Client: A phenylalanine sits on a helix of this Bacteroidota toxin, near an isoleucine and a pair of histidines. How does a nanobody meet that surface?

The target, possibly one domain of the toxin, is: MAKYRLSNTAKEDLIRIHHYGVQKFGLQQADEYFETFFEYFEVIARRPYSFEAVDFIKKGYRRFVCGSDSIYYKVNEQTVDIMAIVGQQDLKNKL

The starting nanobody is: QVQLVESGGGLVQPGRSLRLSCAASGYISDDDFMAWYRQAPGKQRELVASIMGETIAAYADSVKGRFTISRDNGKNTVYLQMNSLKPEDTAVYYCNVVLKGYWGQGTQVTVSS

Predicted starting complex, target first:
Amino acid sequence: MAKYRLSNTAKEDLIRIHHYGVQKFGLQQADEYFETFFEYFEVIARRPYSFEAVDFIKKGYRRFVCGSDSIYYKVNEQTVDIMAIVGQQDLKNKL
Amino acid sequence: QVQLVESGGGLVQPGRSLRLSCAASGYISDDDFMAWYRQAPGKQRELVASIMGETIAAYADSVKGRFTISRDNGKNTVYLQMNSLKPEDTAVYYCNVVLKGYWGQGTQVTVSS
């Protein structure tokens, strides 16, 4: 059974993205976008090596692009650790 | 299969405090995203505060500095400490597990002299 875990940084990113989305786009759109992240976490967990390795950004990391945000993760045996979710507009603050 | 019950609402004077509780009957993961929403008459429901785990929280600008969300995983309960209450805070407050579709029935908070 494929599994993933959220780092504290990824949780902070998710909360920030959701609060921003509610303020700018409304609750329904923000919830839908938030749900999409969890769907993609499941995809990543099922196929952890199918997405771009980004060792040049950080050793051992891979990247899955989700809309204007990117999900950064690493693979540990039977699990995937979701390490950060970075928006194109937030790159200067995270990288 | 989780039921959420809000409590702690009431009628208070401006400037006073209330503490809302949301007790869950059933399993809620430490990673579940929980939130407080409120809806005043004639207005859209708005997000007040959210928490993931015990320490990762965010707040609406209108309540930042006055409200504190916290979570006691041992008691399966989320709290909203509401200080310096204003008449604008008058609403029904709802607890929610985001994306799981679990909502409570709400608790009325009325701030009036």
């Amino acid at each position: 059974m494929a599994k993933y875990r959220l780092s504290n940084t990824a949780k902070e990113d998710l909360i920030r993205i959701h609060h921003y989305g509610v303020q700018k786009f409304g609750l329904q759109q923000a919830d839908e976008y938030f749900e999409t992240f969890f769907e993609y976490f499941e995809v990543i967990a099922r196929r952890p090596y199918s997405f771009e390795a980004v060792d040049f950004i950080k050793k051992g990391y891979r990247r899955f692009v989700c809309g204007s945000d990117s999900i950064y993760y690493k693979v540990n045996e039977q699990t995937v650790d979701i390490m950060a979710i970075v928006g194109q507009q937030d790159l200067k603050n995270k990288l | 299969q989780v039921q959420l019950v809000e409590s702690g609402g009431g009628l208070v004077q401006p400037g006073r405090s209330l503490r809302l509780s949301c007790a869950a009957s059933g399993y809620i993961s430490d990673d579940d995203f929980m939130a407080w929403y409120r809806q005043a008459p004639g207005k859209q429901r708005e997000l007040v505060a959210s928490i993931m785990g015990e320490t990762i929280a965010a707040y609406a600008d209108s309540v930042k500095g006055r409200f504190t969300i916290s979570r006691d995983n041992g008691k399966n309960t989320v709290y909203l400490q509401m200080n310096s209450l204003k008449p604008e805070d008058t609403a029904v407050y709802y607890c929610n597990v985001v994306l799981k579709g679990y909502w409570g029935q709400g608790t009325q908070v009325t701030v009036s002299s």

Consultant: Every structure and effect here is predicted, and none comes from measurement. Numbering is sequential along each chain, without an antibody scheme. That phenylalanine is target Phe34, met by the binder's Phe33 in CDR1, Met52 in CDR2 and Leu99 in CDR3. Nearby, binder Asp31 forms a salt bridge with target Lys11. Each mutation is made in the best nanobody so far, the template.

Client: How would you describe the impact of leucine 99 to glutamate on binding?

Consultant: Negative, the prediction says. Leu99 lies against target Phe34, Glu35 and Phe38, whereas the mutant has no reliably placed complex. A carboxylate probably suits neither the aromatic rings nor the neighbouring acid.

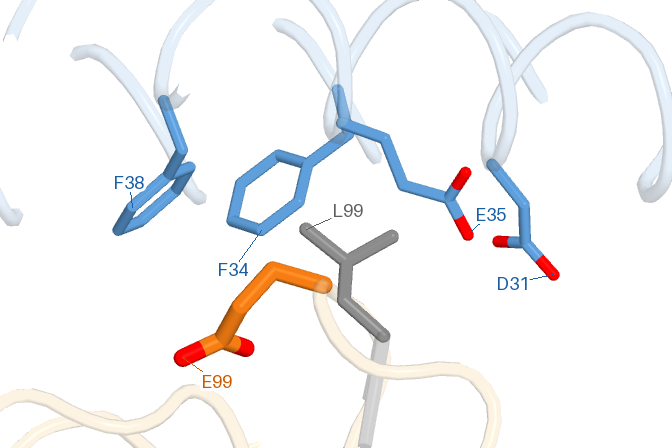
Leucine 99 to glutamate, with the old side chain gray, the new one orange, and target Asp31, Phe34, Glu35 and Phe38 blue. Dashes in these pictures mark polar contacts in a single prediction; a bond that most other predictions lack is treated as absent in the text.

Client: Does isoleucine 51 to leucine gain or lose affinity?

Consultant: Neither; predicted affinity is about the same, and the template stays. Both isomers only graze target Ile15 from CDR2, so there seems little to alter.

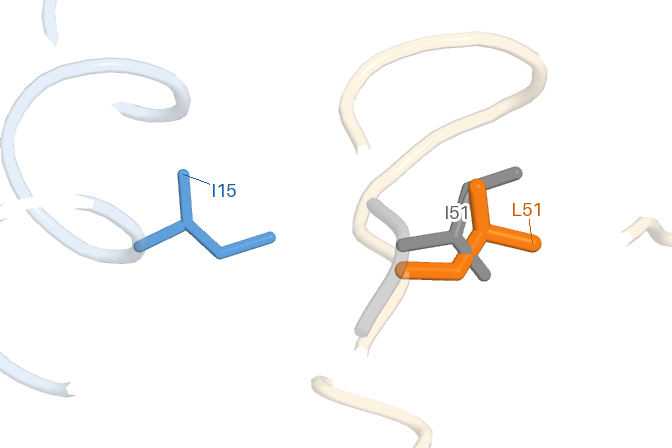
Isoleucine 51 to leucine, beside target Ile15.

Client: Suppose I change methionine 52 to isoleucine. What happens?

Consultant: Predicted binding increases, and this becomes the template. Met52 reaches target Lys11, Ile15 and Phe34, while Ile52 keeps only Lys11. However, binder Ser50 now meets target Ile15, and binder Phe33 trades target His18 for Leu14. The shorter, branched side chain may let its neighbours settle better.

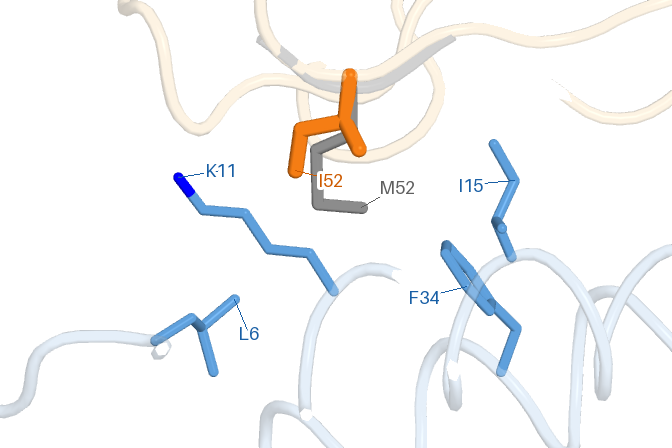
Methionine 52 to isoleucine, with target Leu6, Lys11, Ile15 and Phe34.

Client: What is the impact of tyrosine 59 to methionine?

Consultant: Strongly negative, as modelled. Tyr59 in CDR2 only brushes target His19, yet the mutant yields no trustworthy binding arrangement. So light a contact doesn't explain the loss; perhaps the ring supports the nanobody's own structure.

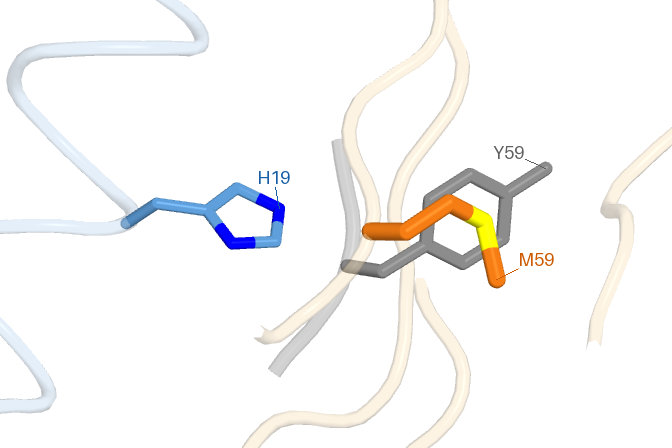
Tyrosine 59 to methionine, near target His19.

Client: Is affinity gained or lost with isoleucine 51 to phenylalanine?

Consultant: A loss is predicted. The ring skims target Ile15 just as isoleucine does, but binder Phe33 slips from target Leu14 back to His18. Since leucine is tolerated here, aromatic bulk may be disturbing the surrounding packing.

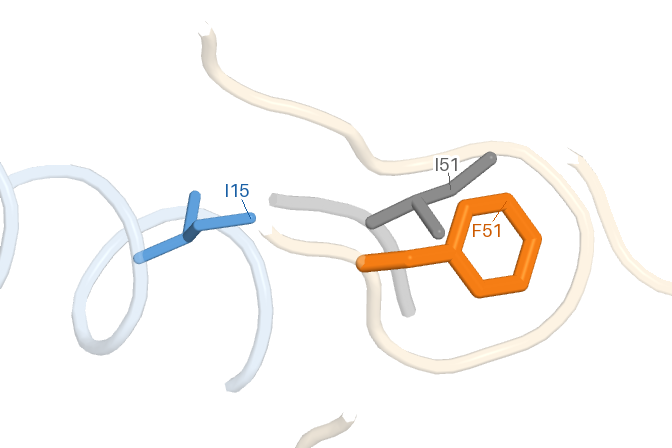
Isoleucine 51 to phenylalanine, beside target Ile15.

Client: What happens if I change phenylalanine 33 to isoleucine?

Consultant: Computed binding increases, and the template takes on Ile33. It keeps target Ile15 and Phe34 while giving up Leu14 and Phe38. Binder Leu47 gains target His18, and binder Ser50 leaves Ile15. A compact hydrophobic group may fit between the helices more comfortably than a ring.

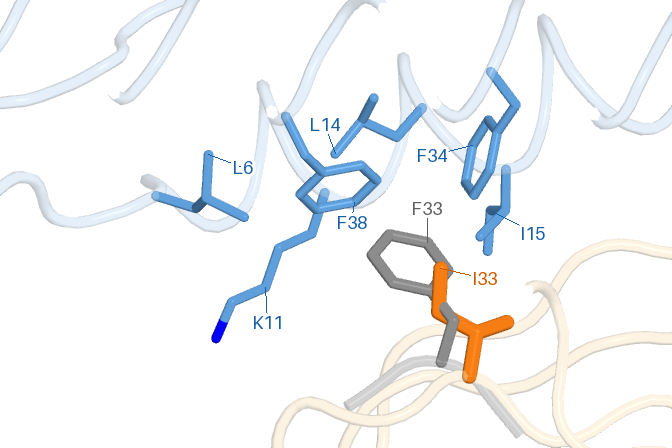
Phenylalanine 33 to isoleucine, among target Leu14, Ile15, Phe34 and Phe38.

Client: How would you describe the effect of tyrosine 59 to asparagine?

Consultant: Very negative, by prediction. Asparagine retains the faint touch on target His19, so the contacts offer no explanation. With both a hydrophobic and a polar replacement faring badly, a structural role for tyrosine looks plausible.

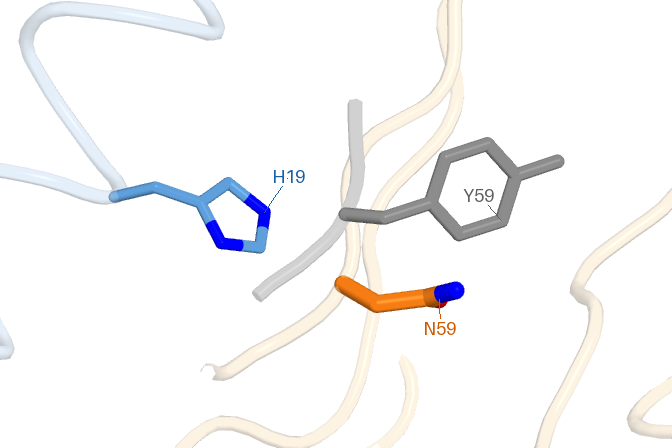
Tyrosine 59 to asparagine, near target His19.

Client: Does isoleucine 56 to leucine gain or lose against the template?

Consultant: It loses predicted affinity. Either CDR2 side chain rests on target Asn8, Lys11 and Glu12. The unchanged partners leave the cause open, though branching close to the backbone may fit better.

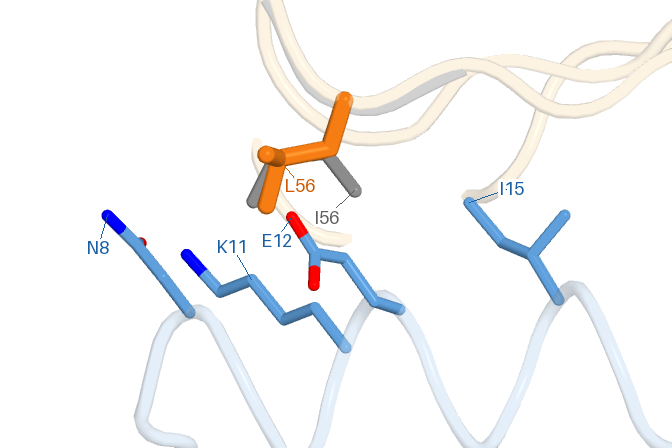
Isoleucine 56 to leucine, with target Asn8, Lys11, Glu12 and Ile15.

Client: Say I introduce valine 98 to lysine. What happens to binding?

Consultant: It is expected to fall sharply. Val98 in CDR3 touches target His18 and Phe34; lysine keeps His18, loses Phe34 and forms a salt bridge with target Asp31. Binder Ser50 gains packing against target His19, but binder Leu47, Leu99 and Trp103 lose target His18, Asp31 and Leu27, respectively. The charge pair apparently cannot repay the disrupted packing.

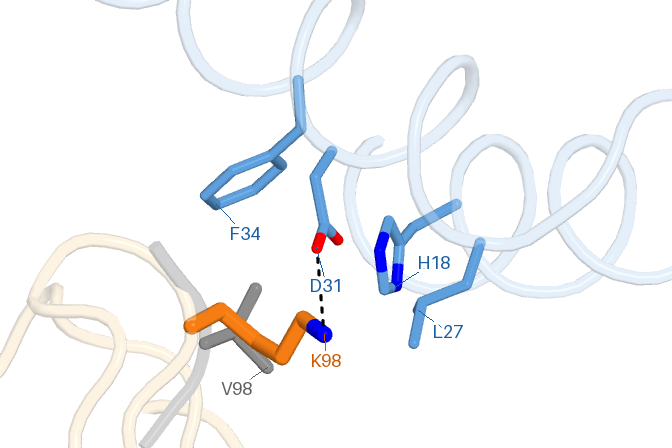
Valine 98 to lysine, with target His18, Leu27, Asp31 and Phe34.

Client: What impact does alanine 57 to valine have?

Consultant: A positive one in the prediction, so Val57 joins the template. Both residues barely reach target Ile15, but binder Ser50 regains its contact there. Valine favors extended backbones and may help indirectly by steadying CDR2.

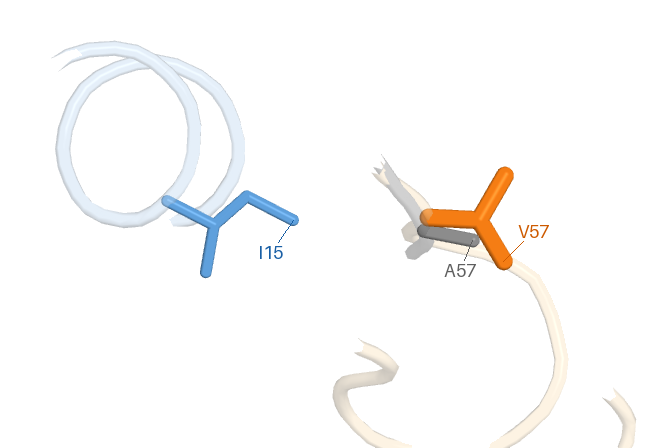
Alanine 57 to valine, near target Ile15.

Client: Does alanine 58 to leucine raise or lower affinity?

Consultant: Neither; computed affinity is roughly conserved, and Ala58 stays. In CDR2, leucine adds target Arg16 to alanine's Ile15 and His19. Binder Asp31 gains target Leu6 and Phe38, and binder Ile33 gains His18. Meanwhile, binder Ser50 loses its hydrogen bond to target His19, and binder Leu47 and Leu99 leave target His18 and Asp31, respectively. The changes seem to cancel.

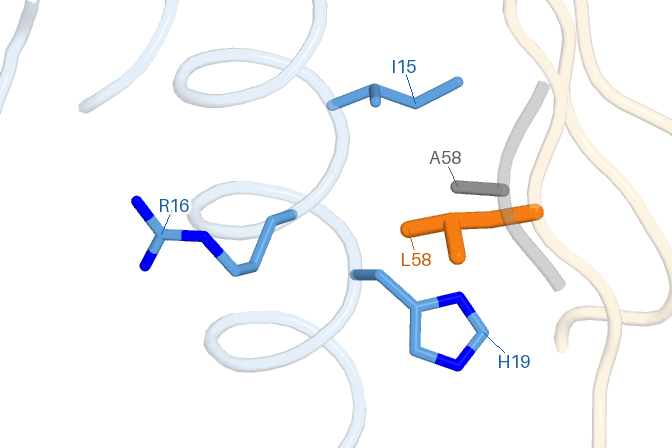
Alanine 58 to leucine, with target Ile15, Arg16 and His19.

Client: If I change isoleucine 33 to methionine, what follows?

Consultant: Modelled binding decreases. Methionine keeps target Ile15 and Phe34 and adds His18, but binder Leu47 loses that histidine and binder Leu99 loses target Asp31. Like phenylalanine, it may reach too far for this space.

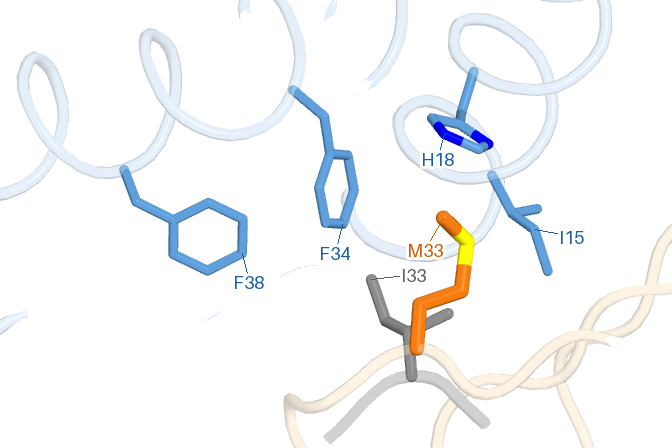
Isoleucine 33 to methionine, among target Ile15, His18, Phe34 and Phe38.

Client: How does the binder's methionine 34 to valine affect binding?

Consultant: Negatively, according to the prediction. Neither CDR1 residue holds a lasting target contact, yet binder Ser50 gains packing against target His19 and binder Leu47 loses His18. This position usually points into the nanobody's core, so shrinking it might shift the binding face.

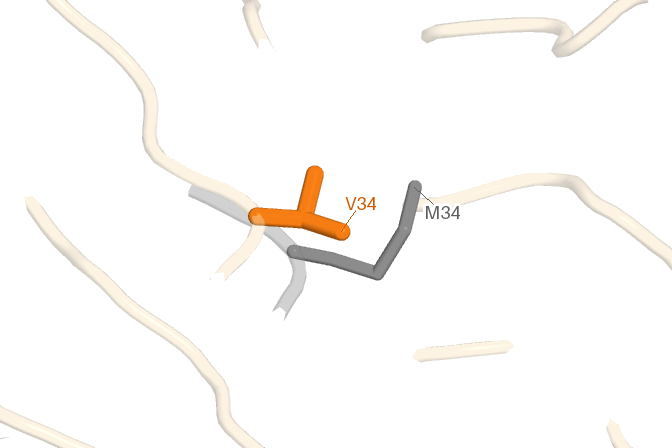
Binder methionine 34 to valine, with no target residue close enough to draw.

Client: Does the valine 98 to alanine mutant gain or lose affinity?

Consultant: It gains predicted affinity and becomes the template. Alanine keeps target Phe34 and releases His18, which binder Ile33 picks up, while binder Asp31 gains target Leu6 and Phe38. Binder Leu47 and Leu99 leave target His18 and Asp31, and binder Ser50 loses its hydrogen bond to His19. Those surrounding shifts also accompany Leu58 without benefit, so relief of crowding at position 98 may be what matters.

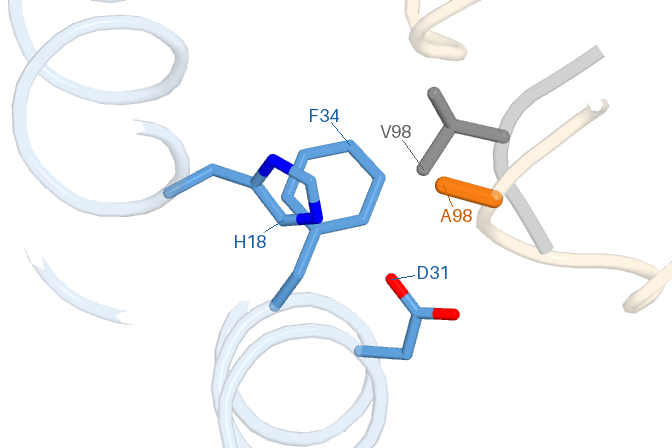
Valine 98 to alanine, with target His18, Asp31 and Phe34.

Client: Suppose I introduce aspartate 30 to glutamine. What happens?

Consultant: Predicted binding drops steeply. Asp30 in CDR1 lightly touches target Lys11, while glutamine has no stable partner. Binder Ile52 loses target Leu14 and binder Ala98 loses Phe34, although binder Leu99 regains target Asp31. The negative charge may help position the loop near the lysine.

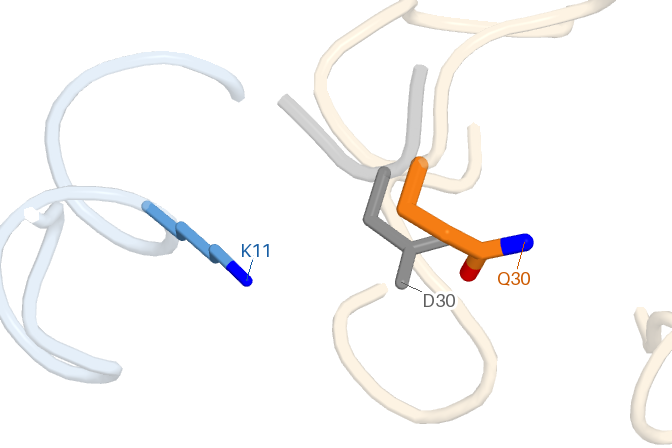
Aspartate 30 to glutamine, near target Lys11.

Client: How would you describe the impact of isoleucine 56 to tyrosine?

Consultant: Negative, as computed. Tyrosine keeps target Asn8 and Glu12 but loses Lys11. Together with the leucine mutant, that suggests isoleucine's particular shape suits this stretch of helix.

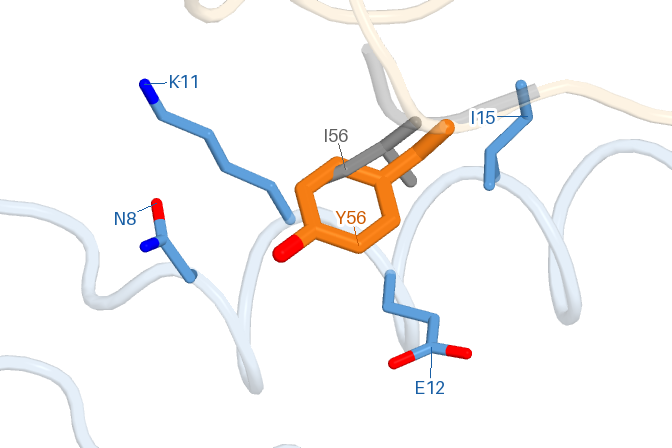
Isoleucine 56 to tyrosine, with target Asn8, Lys11, Glu12 and Ile15.

Client: Which design comes out best overall?

Consultant: The one combining methionine 52 to isoleucine, phenylalanine 33 to isoleucine, alanine 57 to valine and valine 98 to alanine. It is predicted to bind far better than the start, with a confidently modelled interface.

Its sequence is: QVQLVESGGGLVQPGRSLRLSCAASGYISDDDIMAWYRQAPGKQRELVASIIGETIVAYADSVKGRFTISRDNGKNTVYLQMNSLKPEDTAVYYCNVALKGYWGQGTQVTVSS

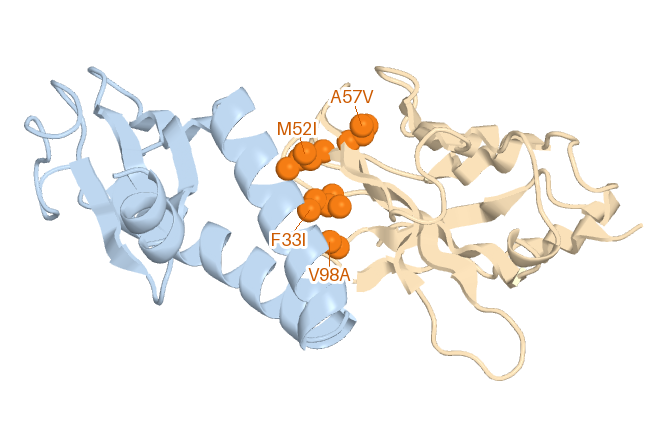
The whole final complex, with the target pale blue, the binder pale orange and side chains that differ from the start as orange spheres.

Client: So what does this target want from a binder?

Consultant: The predictions favor compact hydrophobic side chains at the centre: binder Ile33 against target Ile15, His18 and Phe34, Ile52 against target Lys11, Leu14 and Ile15, and a small Ala98 against target Phe34. Flanking them, binder Leu99 covers target Phe34, Glu35 and Phe38, and Ile56 lies along target Asn8, Lys11 and Glu12.

They also favor the binder's acidic Asp30 near target Lys11, beside the Asp31 salt bridge, along with Val57 and Tyr59, whose backbone hydrogen-bonds to target His19. The framework completes the interface, with Leu47 on target His19 and Val22, and Tyr37 and Trp103 on target Leu27.

In the binder, they disfavor charge at 98 or 99, longer side chains at 33 or 52, phenylalanine at 51, valine at 34, and the replacements tried for Asp30, Ile56 and Tyr59. On this surface, fit appears to count for more than added reach.